# Editing a minibinder against a putative pre-16S rRNA nuclease

The site on this putative pre-16S rRNA nuclease, from a candidate bacterial phylum, mixes exposed hydrophobic side chains with charged and polar groups. A binder has to cover the greasy surface while compensating any polar group it cuts off from water.

Target: MRIMAIDYGKKRVGIAISDSLCVISQPLLTLKAKSQKDLIARLKCIIEENNVGFVIVGNPLSHKGELTEMSQEIHRFLKKFRTSIDIKVKLWDERFTSRYALKIMKDIGLKKQKDKIDQIAASIMLDEYLKSQPARTI

Starting binder, a 68-residue helical miniprotein: QSSEEIESKMERAKAKFEETLSRMDYLQKNRSYYYDEKAYKEFNILRRLLISYAKEIVELKKELKKQQ

Predicted complex (target, then binder):
């Protein structure tokens, strides 16, 4: 089975998946969903097509207001996700250093590369998760 | 360090960030890096470089703000 990482955002959701041995991380795509219902339906298709057995969702760790608002939206998403898709999902706490710097780059005028940055951010988060897990088969 | 020097460093770091991102996009679109160990090792190096350039730019923006 594969592990999927979700870099959740209001407009764009970046997706990465692992290999079947859960050793490598690859960026997959960026979803621009019309609604949370549409997003979850598309996520279900990706989960089934790629034999995903576990999902991590990034929990922003920047201090104060911004983090609180996005954290609330992520929890609302997870509530709907869990009722719609029978799969184990975990919030993954992110450090200030890796993903935060990439998010700032989107604000400084790299507009046409936002989709790629979101996918790569998801792949970085997944790579960090895979490396934090005990060795299992390899 | 003058604000002109900081801006020059930031422009160079931004250019390197964009080059890194373009190379990563190329590797992803060809999908060869998933089955080619050398290409996957390059992709991992590029991911680390991308973060490093982003961090450098963030720090340079902080330094430029201090000049004002």
């Amino acid at each position: 089975m594969r592990i999927m990482a979700i870099d959740y955002g209001k407009k764009r959701v970046g997706i990465a998946i692992s290999d079947s041995l859960c050793v490598i991380s690859q960026p997959l795509l960026t979803l621009k969903a019309k609604s949370q219902k549409d997003l979850i339906a598309r996520l279900k298709c990706i989960i089934e097509e790629n034999n995903v057995g576990f999902v991590i969702v990034g929990n922003p760790l920047s201090h104060k207001g911004e983090l609180t608002e996005m954290s609330q939206e992520i929890h609302r998403f997870l509530k709907k996700f869990r009722t719609s898709i029978d799969i184990k999902v975990k919030l993954w706490d992110e450090r200030f250093t890796s993903r935060y710097a990439l998010k700032i780059m989107k604000d400084i005028g790299l507009k046409k590369q936002k989709d790629k940055i979101d996918q790569i951010a998801a792949s970085i988060m997944l790579d960090e998760y895979l490396k934090s897990q005990p060795a299992r088969t390899i | 360090q003058s604000s002109e020097e900081i801006e020059s460093k930031m422009e160079r770091a931004k250019a390197k960030f964009e080059e890194t991102l373009s190379r990563m996009d190329y590797l992803q679109k060809n999908r060869s890096y998933y089955y080619d160990e050398k290409a996957y090792k390059e992709f991992n190096i590029l991911r680390r470089l991308l973060i490093s350039y982003a961090k450098e730019i963030v720090e340079l923006k902080k330094e430029l703000k201090k000049q004002q």

All structures and binding effects here are computed, and none is measured. Each trial edits the incumbent, the best design so far.

## Trial 1

K29→D reverses a charge in binder helix 1, where the lysine has no steady target contact. The edit brings no predicted shift in binding. The aspartate only grazes target K116, probably too loosely to matter, and the incumbent stays.

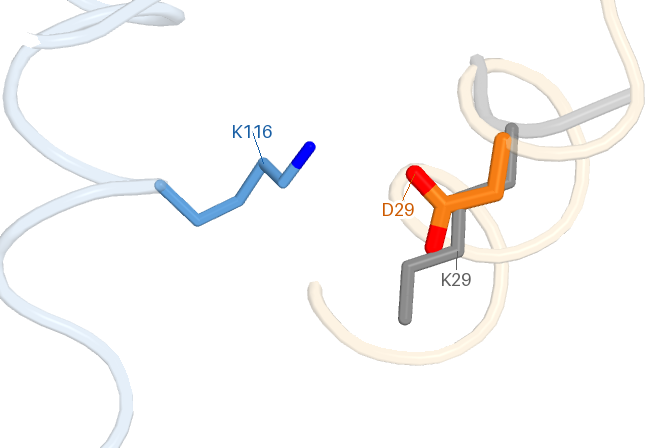
K29→D near target K116, with the old side chain gray, the new one orange and target residues blue. In every panel, a dashed line is a polar contact in that particular model; only those that persist from model to model count as bonds in the text.

## Trial 2

V58→I enlarges a helix 3 residue resting on target I104. Predicted outcome: no change in affinity. Isoleucine also reaches target A101, apparently to little benefit, so valine stays.

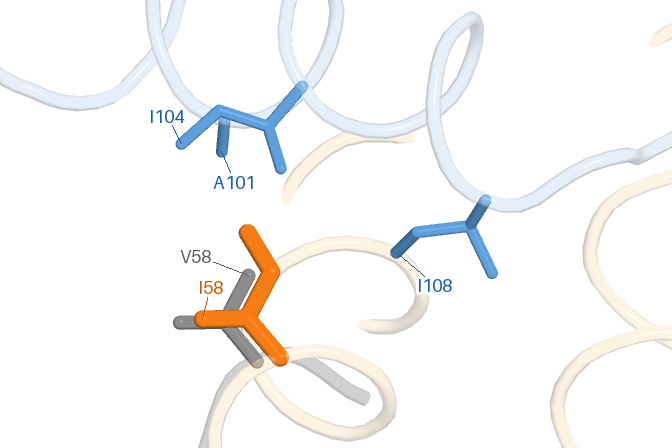
V58→I with target A101, I104 and I108.

## Trial 3

K14→Y, R47→E and K61→E come together. Binder K14 brushes target I108, and K61 lies against it. Binder R47, in helix 3, hydrogen-bonds to target S123, leans on I124 and forms a salt bridge with D127.

Relative to the incumbent, this design is predicted to bind far worse, and no reliable pose emerges. Glutamate facing target D127 would turn attraction into repulsion, a plausible cause that these joint edits cannot isolate.

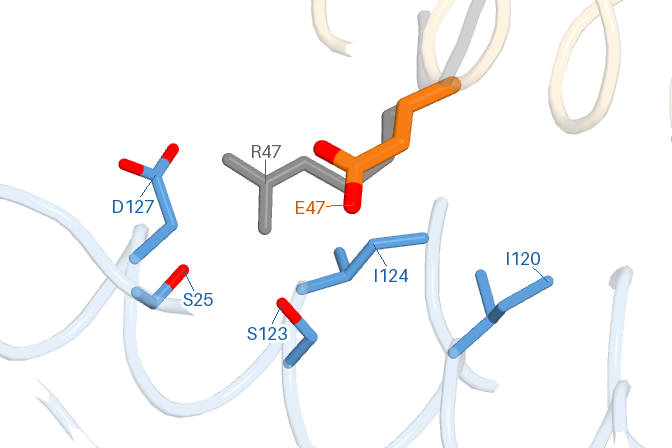
R47→E with target S25, S123, I124 and D127.

## Trial 4

Y34→F removes a hydroxyl from a helix 2 ring on target Q26, while I51→V shortens a helix 3 residue touching target S98 and I124. Together they give a predicted improvement in binding, and both are carried forward.

Binder F34 now covers target I24 as well, V51 keeps only target S98, and R47 gains a hydrogen bond to the backbone of target S25. The less polar ring may suit I24, or the smaller valine may let R47 settle.

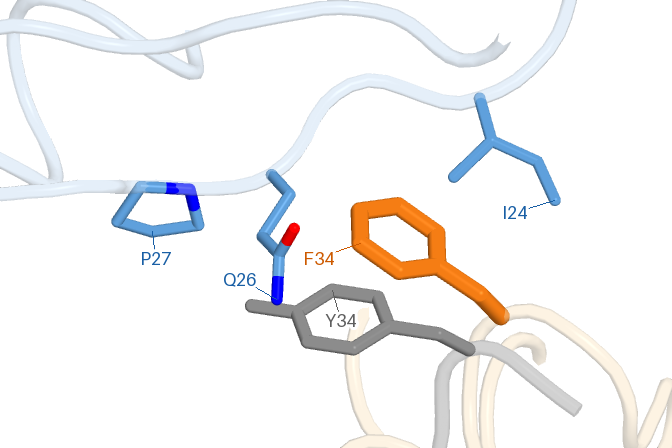
Y34→F with target I24, Q26 and P27.

## Trial 5

S22→D adds a charge in helix 1, where serine skims target Q113. Predicted affinity is essentially unchanged, and serine stays. The aspartate pairs with target K112 and hydrogen-bonds to Q113, but binder L21 loses target I117 and binder Y33 loses its hydrogen bond to target Q26. Gains and losses may cancel.

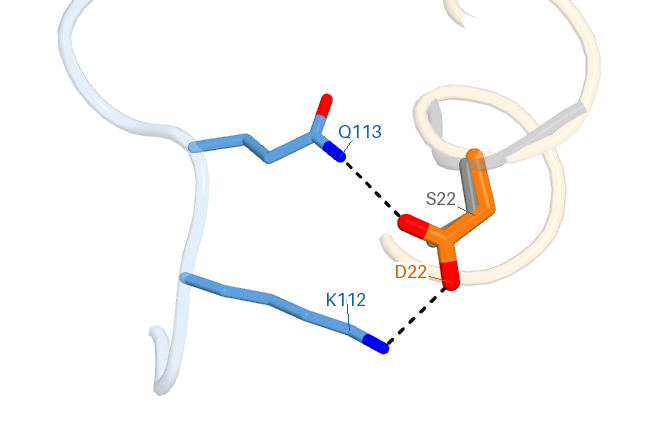
S22→D with target K112 and Q113.

## Trial 6

The edits are D25→S, Q28→M and S32→N. In helix 1, binder D25 forms a salt bridge with target K116, and Q28 sits on target P27, hydrogen-bonding to its backbone and to K116. Binder S32 has no steady contact.

This design is predicted to bind better than the incumbent and replaces it. Binder M28 lies across target P27, Q119 and I120, while binder S25 only grazes target Q113 and K116, and N32 stays clear. Hydrophobic burial by methionine may outweigh the lost polar bonds, though no edit is tested alone.

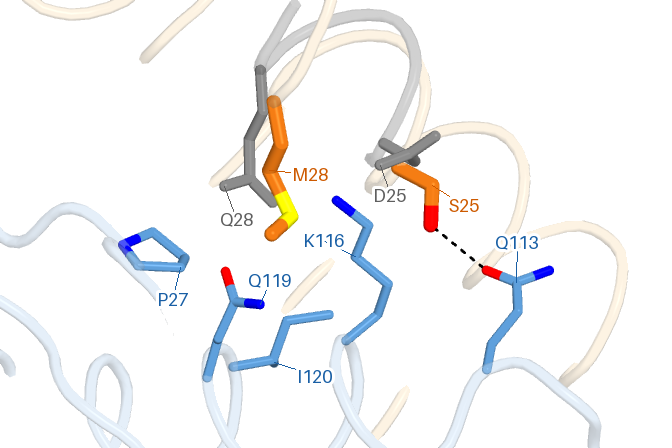
Q28→M and D25→S with target P27, Q113, K116, Q119 and I120.

## Trial 7

Y33→H, A54→V and K61→R alter a residue with no steady contact, an alanine against target A101 and M105, and the lysine on target I108. Predicted binding does not shift, so none is kept.

Binder V54 adds target I104 and I108, H33 stays clear, and R61 makes only glancing contact. Binder F17 and L50 both lose target L102, suggesting that the extra bulk redistributes packing without improving it.

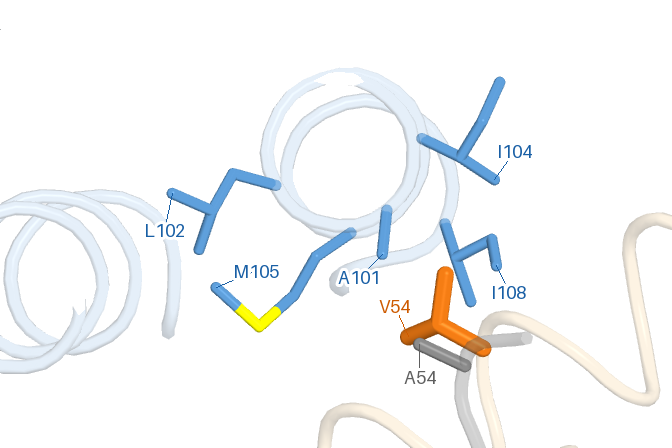
A54→V with target A101, L102, I104, M105 and I108.

## Trial 8

L50→I moves a branch point in a helix 3 residue touching target L102 and I120. Predicted outcome: a gain of affinity, making this the incumbent. Isoleucine keeps L102 and gives up I120, while binder A54 gains target L102. With side-chain size unchanged, a better fit around L102 is the likely reason.

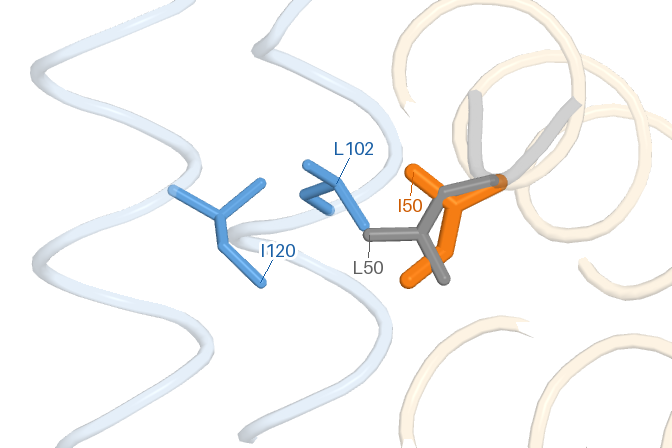
L50→I with target L102 and I120.

## Trial 9

R47→S shortens the arginine linking target S25, S123, I124 and D127, and V51→I enlarges the valine on target S98 and L102. The pair is predicted to bind worse than the incumbent.

Binder S47 and I51 each touch only target I124, and binder Y40 loses its hydrogen bond to the target S25 backbone. Serine's inability to span the polar site is a likely cause, though isoleucine may contribute.

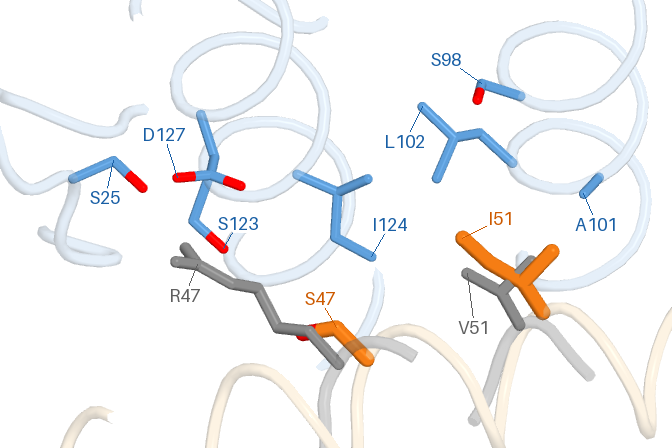
R47→S and V51→I with target S98, L102, S123, I124 and D127.

## Trial 10

F34→W, Y35→G and R47→Q change the ring on target I24, Q26 and P27, its neighbour on target D19 and I24, and the arginine paired with target D127. The result is a predicted decline in binding.

Binder W34 loses target I24, and G35 makes no steady contact. Binder Q47 keeps target S123 and I124 but loses the salt bridge and the bond to target S25. Either the missing charge or thinner cover over I24 could be responsible.

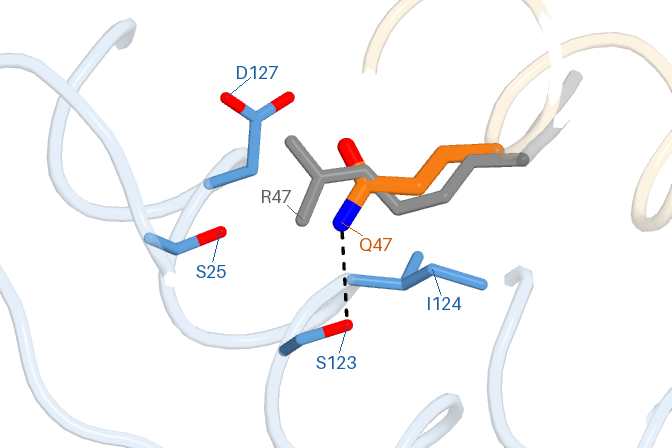
R47→Q with target S25, S123, I124 and D127.

## Trial 11

K29→D returns on the current incumbent, where the lysine still has no steady contact. Predicted outcome: no change in affinity, so lysine stays. The aspartate now forms a salt bridge with target K116, while binder Y35 slips off target I24. An ion pair may gain little here because water already satisfies both charges.

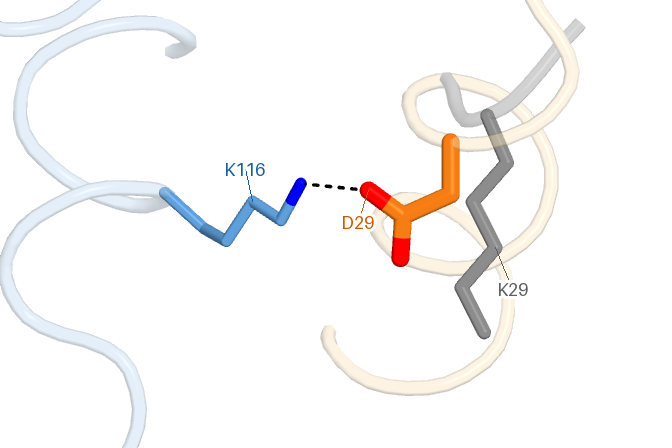
K29→D with target K116.

## Trial 12

S25→K replaces the binder serine now hydrogen-bonded to target Q113, and R47→P replaces the arginine bridging target S25, S123 and D127. Predicted binding is far worse than the incumbent's, with no dependable pose. Proline would erase the arginine's bonds and could distort helix 3, while lysine might repel target K116.

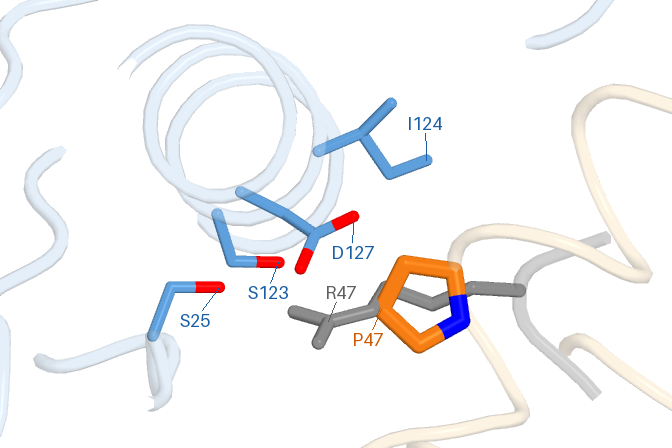
R47→P with target S25, S123, I124 and D127.

## Trial 13

E18→D shortens a helix 1 residue that brushes target L110, and V58→I again enlarges the valine on target I104. They bring no predicted shift in binding and are dropped. Binder D18 still brushes target L110, and I58 adds target A101 as binder A54 loses target L102, apparently an even exchange.

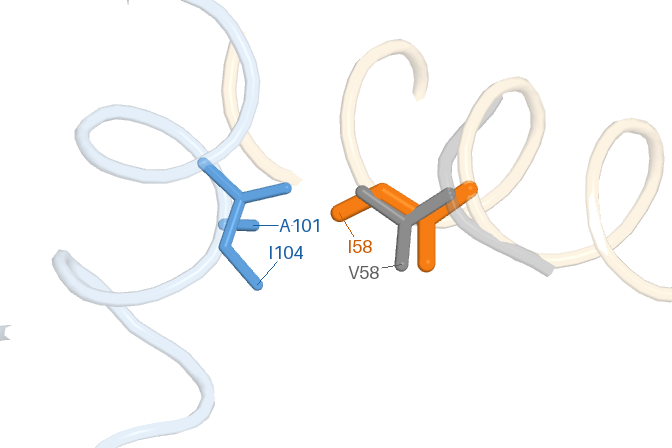
V58→I with target A101 and I104.

## Trial 14

S22→D is tried again, with the serine now lacking any steady contact. Predicted outcome: a loss of affinity. The aspartate only grazes target Q113 and misses the K112 salt bridge of trial 5, so its effect seems to depend on the surrounding design. The contacts do not clearly explain the decline.

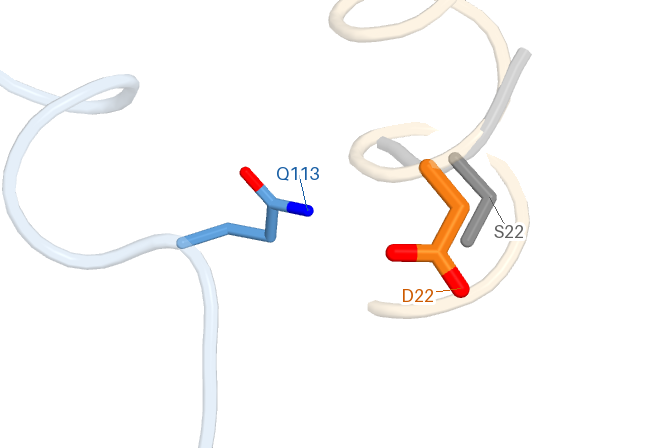
S22→D with target Q113.

## Trial 15

K29→D, I50→L and K61→R change the uncontacted lysine, the isoleucine on target L102 and the lysine on target I108. Relative to the incumbent, the combination is predicted to bind worse.

Binder D29 pairs with target K116 and R61 keeps target I108. Binder L50 regains target I120, but A54 loses target L102, reversing trial 8. Since K29→D alone is neutral, leucine is the leading suspect, though R61 is not excluded.

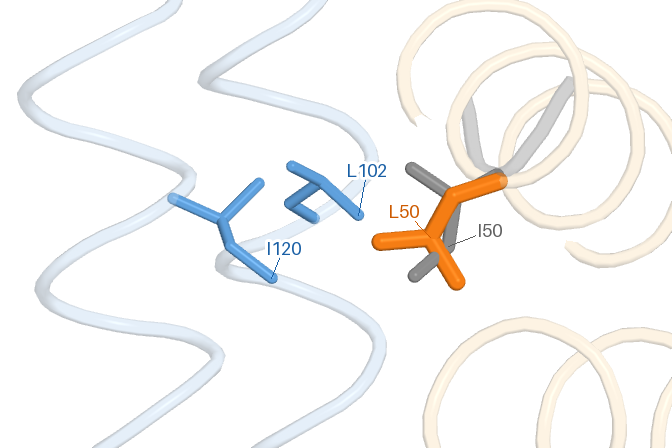
I50→L with target L102 and I120.

## Trial 16

F17→Q puts an amide in place of the helix 1 ring nestled among target L102, M105, L110 and I117. This single edit brings a large predicted decline in binding. Glutamine retains only M105, and binder I50 also loses target L102. A flexible polar side chain probably cannot fill this hydrophobic hollow or support the packing around it.

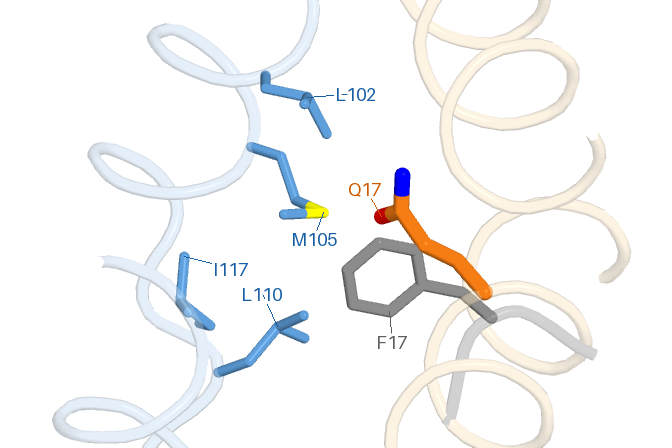
F17→Q with target L102, M105, L110 and I117.

## Trial 17

The edits are M28→W, R47→H and K55→A. Binder M28 covers target P27, Q119 and I120, R47 bonds to target S25, S123 and D127, and K55 rests on target A101. Predicted outcome: a large loss of affinity, with no credible pose. Histidine is shorter than arginine and mostly uncharged, and tryptophan may crowd methionine's place, but the causes cannot be separated.

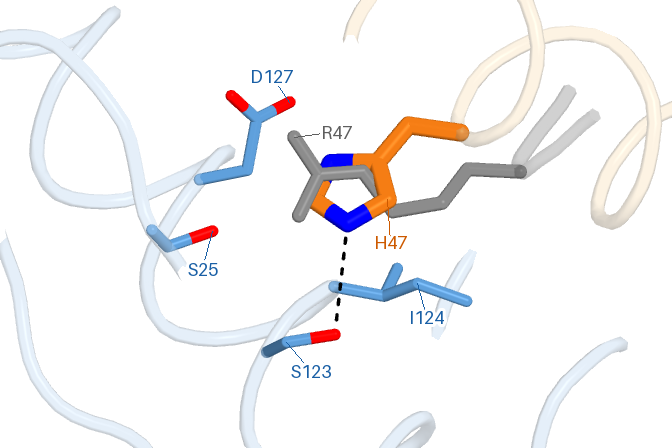
R47→H with target S25, S123, I124 and D127.

## The best design and what the target wants

The best design comes from trial 8 and carries D25→S, Q28→M, S32→N, Y34→F, L50→I and I51→V. It has a confidently modelled interface and is predicted to bind far better than the start.

Final binder: QSSEEIESKMERAKAKFEETLSRMSYLMKNRNYFYDEKAYKEFNILRRLIVSYAKEIVELKKELKKQQ

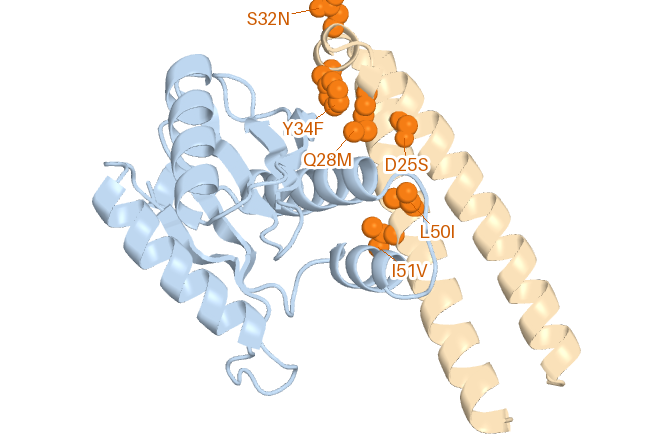
The final complex, with the target pale blue, the binder pale orange and side chains that differ from the start as orange spheres.

The predictions favor a large hydrophobic ring at binder position 17, among target L102, M105, L110 and I117, and isoleucine over leucine at binder position 50, against target L102. They also favor the long, positive binder R47, which reaches target S25, S123 and D127. Every design replacing it fares worse, although each carries other edits too.

With support only from combined edits, they favor binder M28 over target P27 and I120, binder F34 and Y35 over target I24, and a compact binder V51.

Extra bulk at binder positions 54 and 58, or aspartate at 22 and 29, brings no predicted benefit, even when a salt bridge forms. The changes to avoid are a polar residue at binder position 17, aspartate at 22 in the final design, and a short, neutral or acidic residue at 47.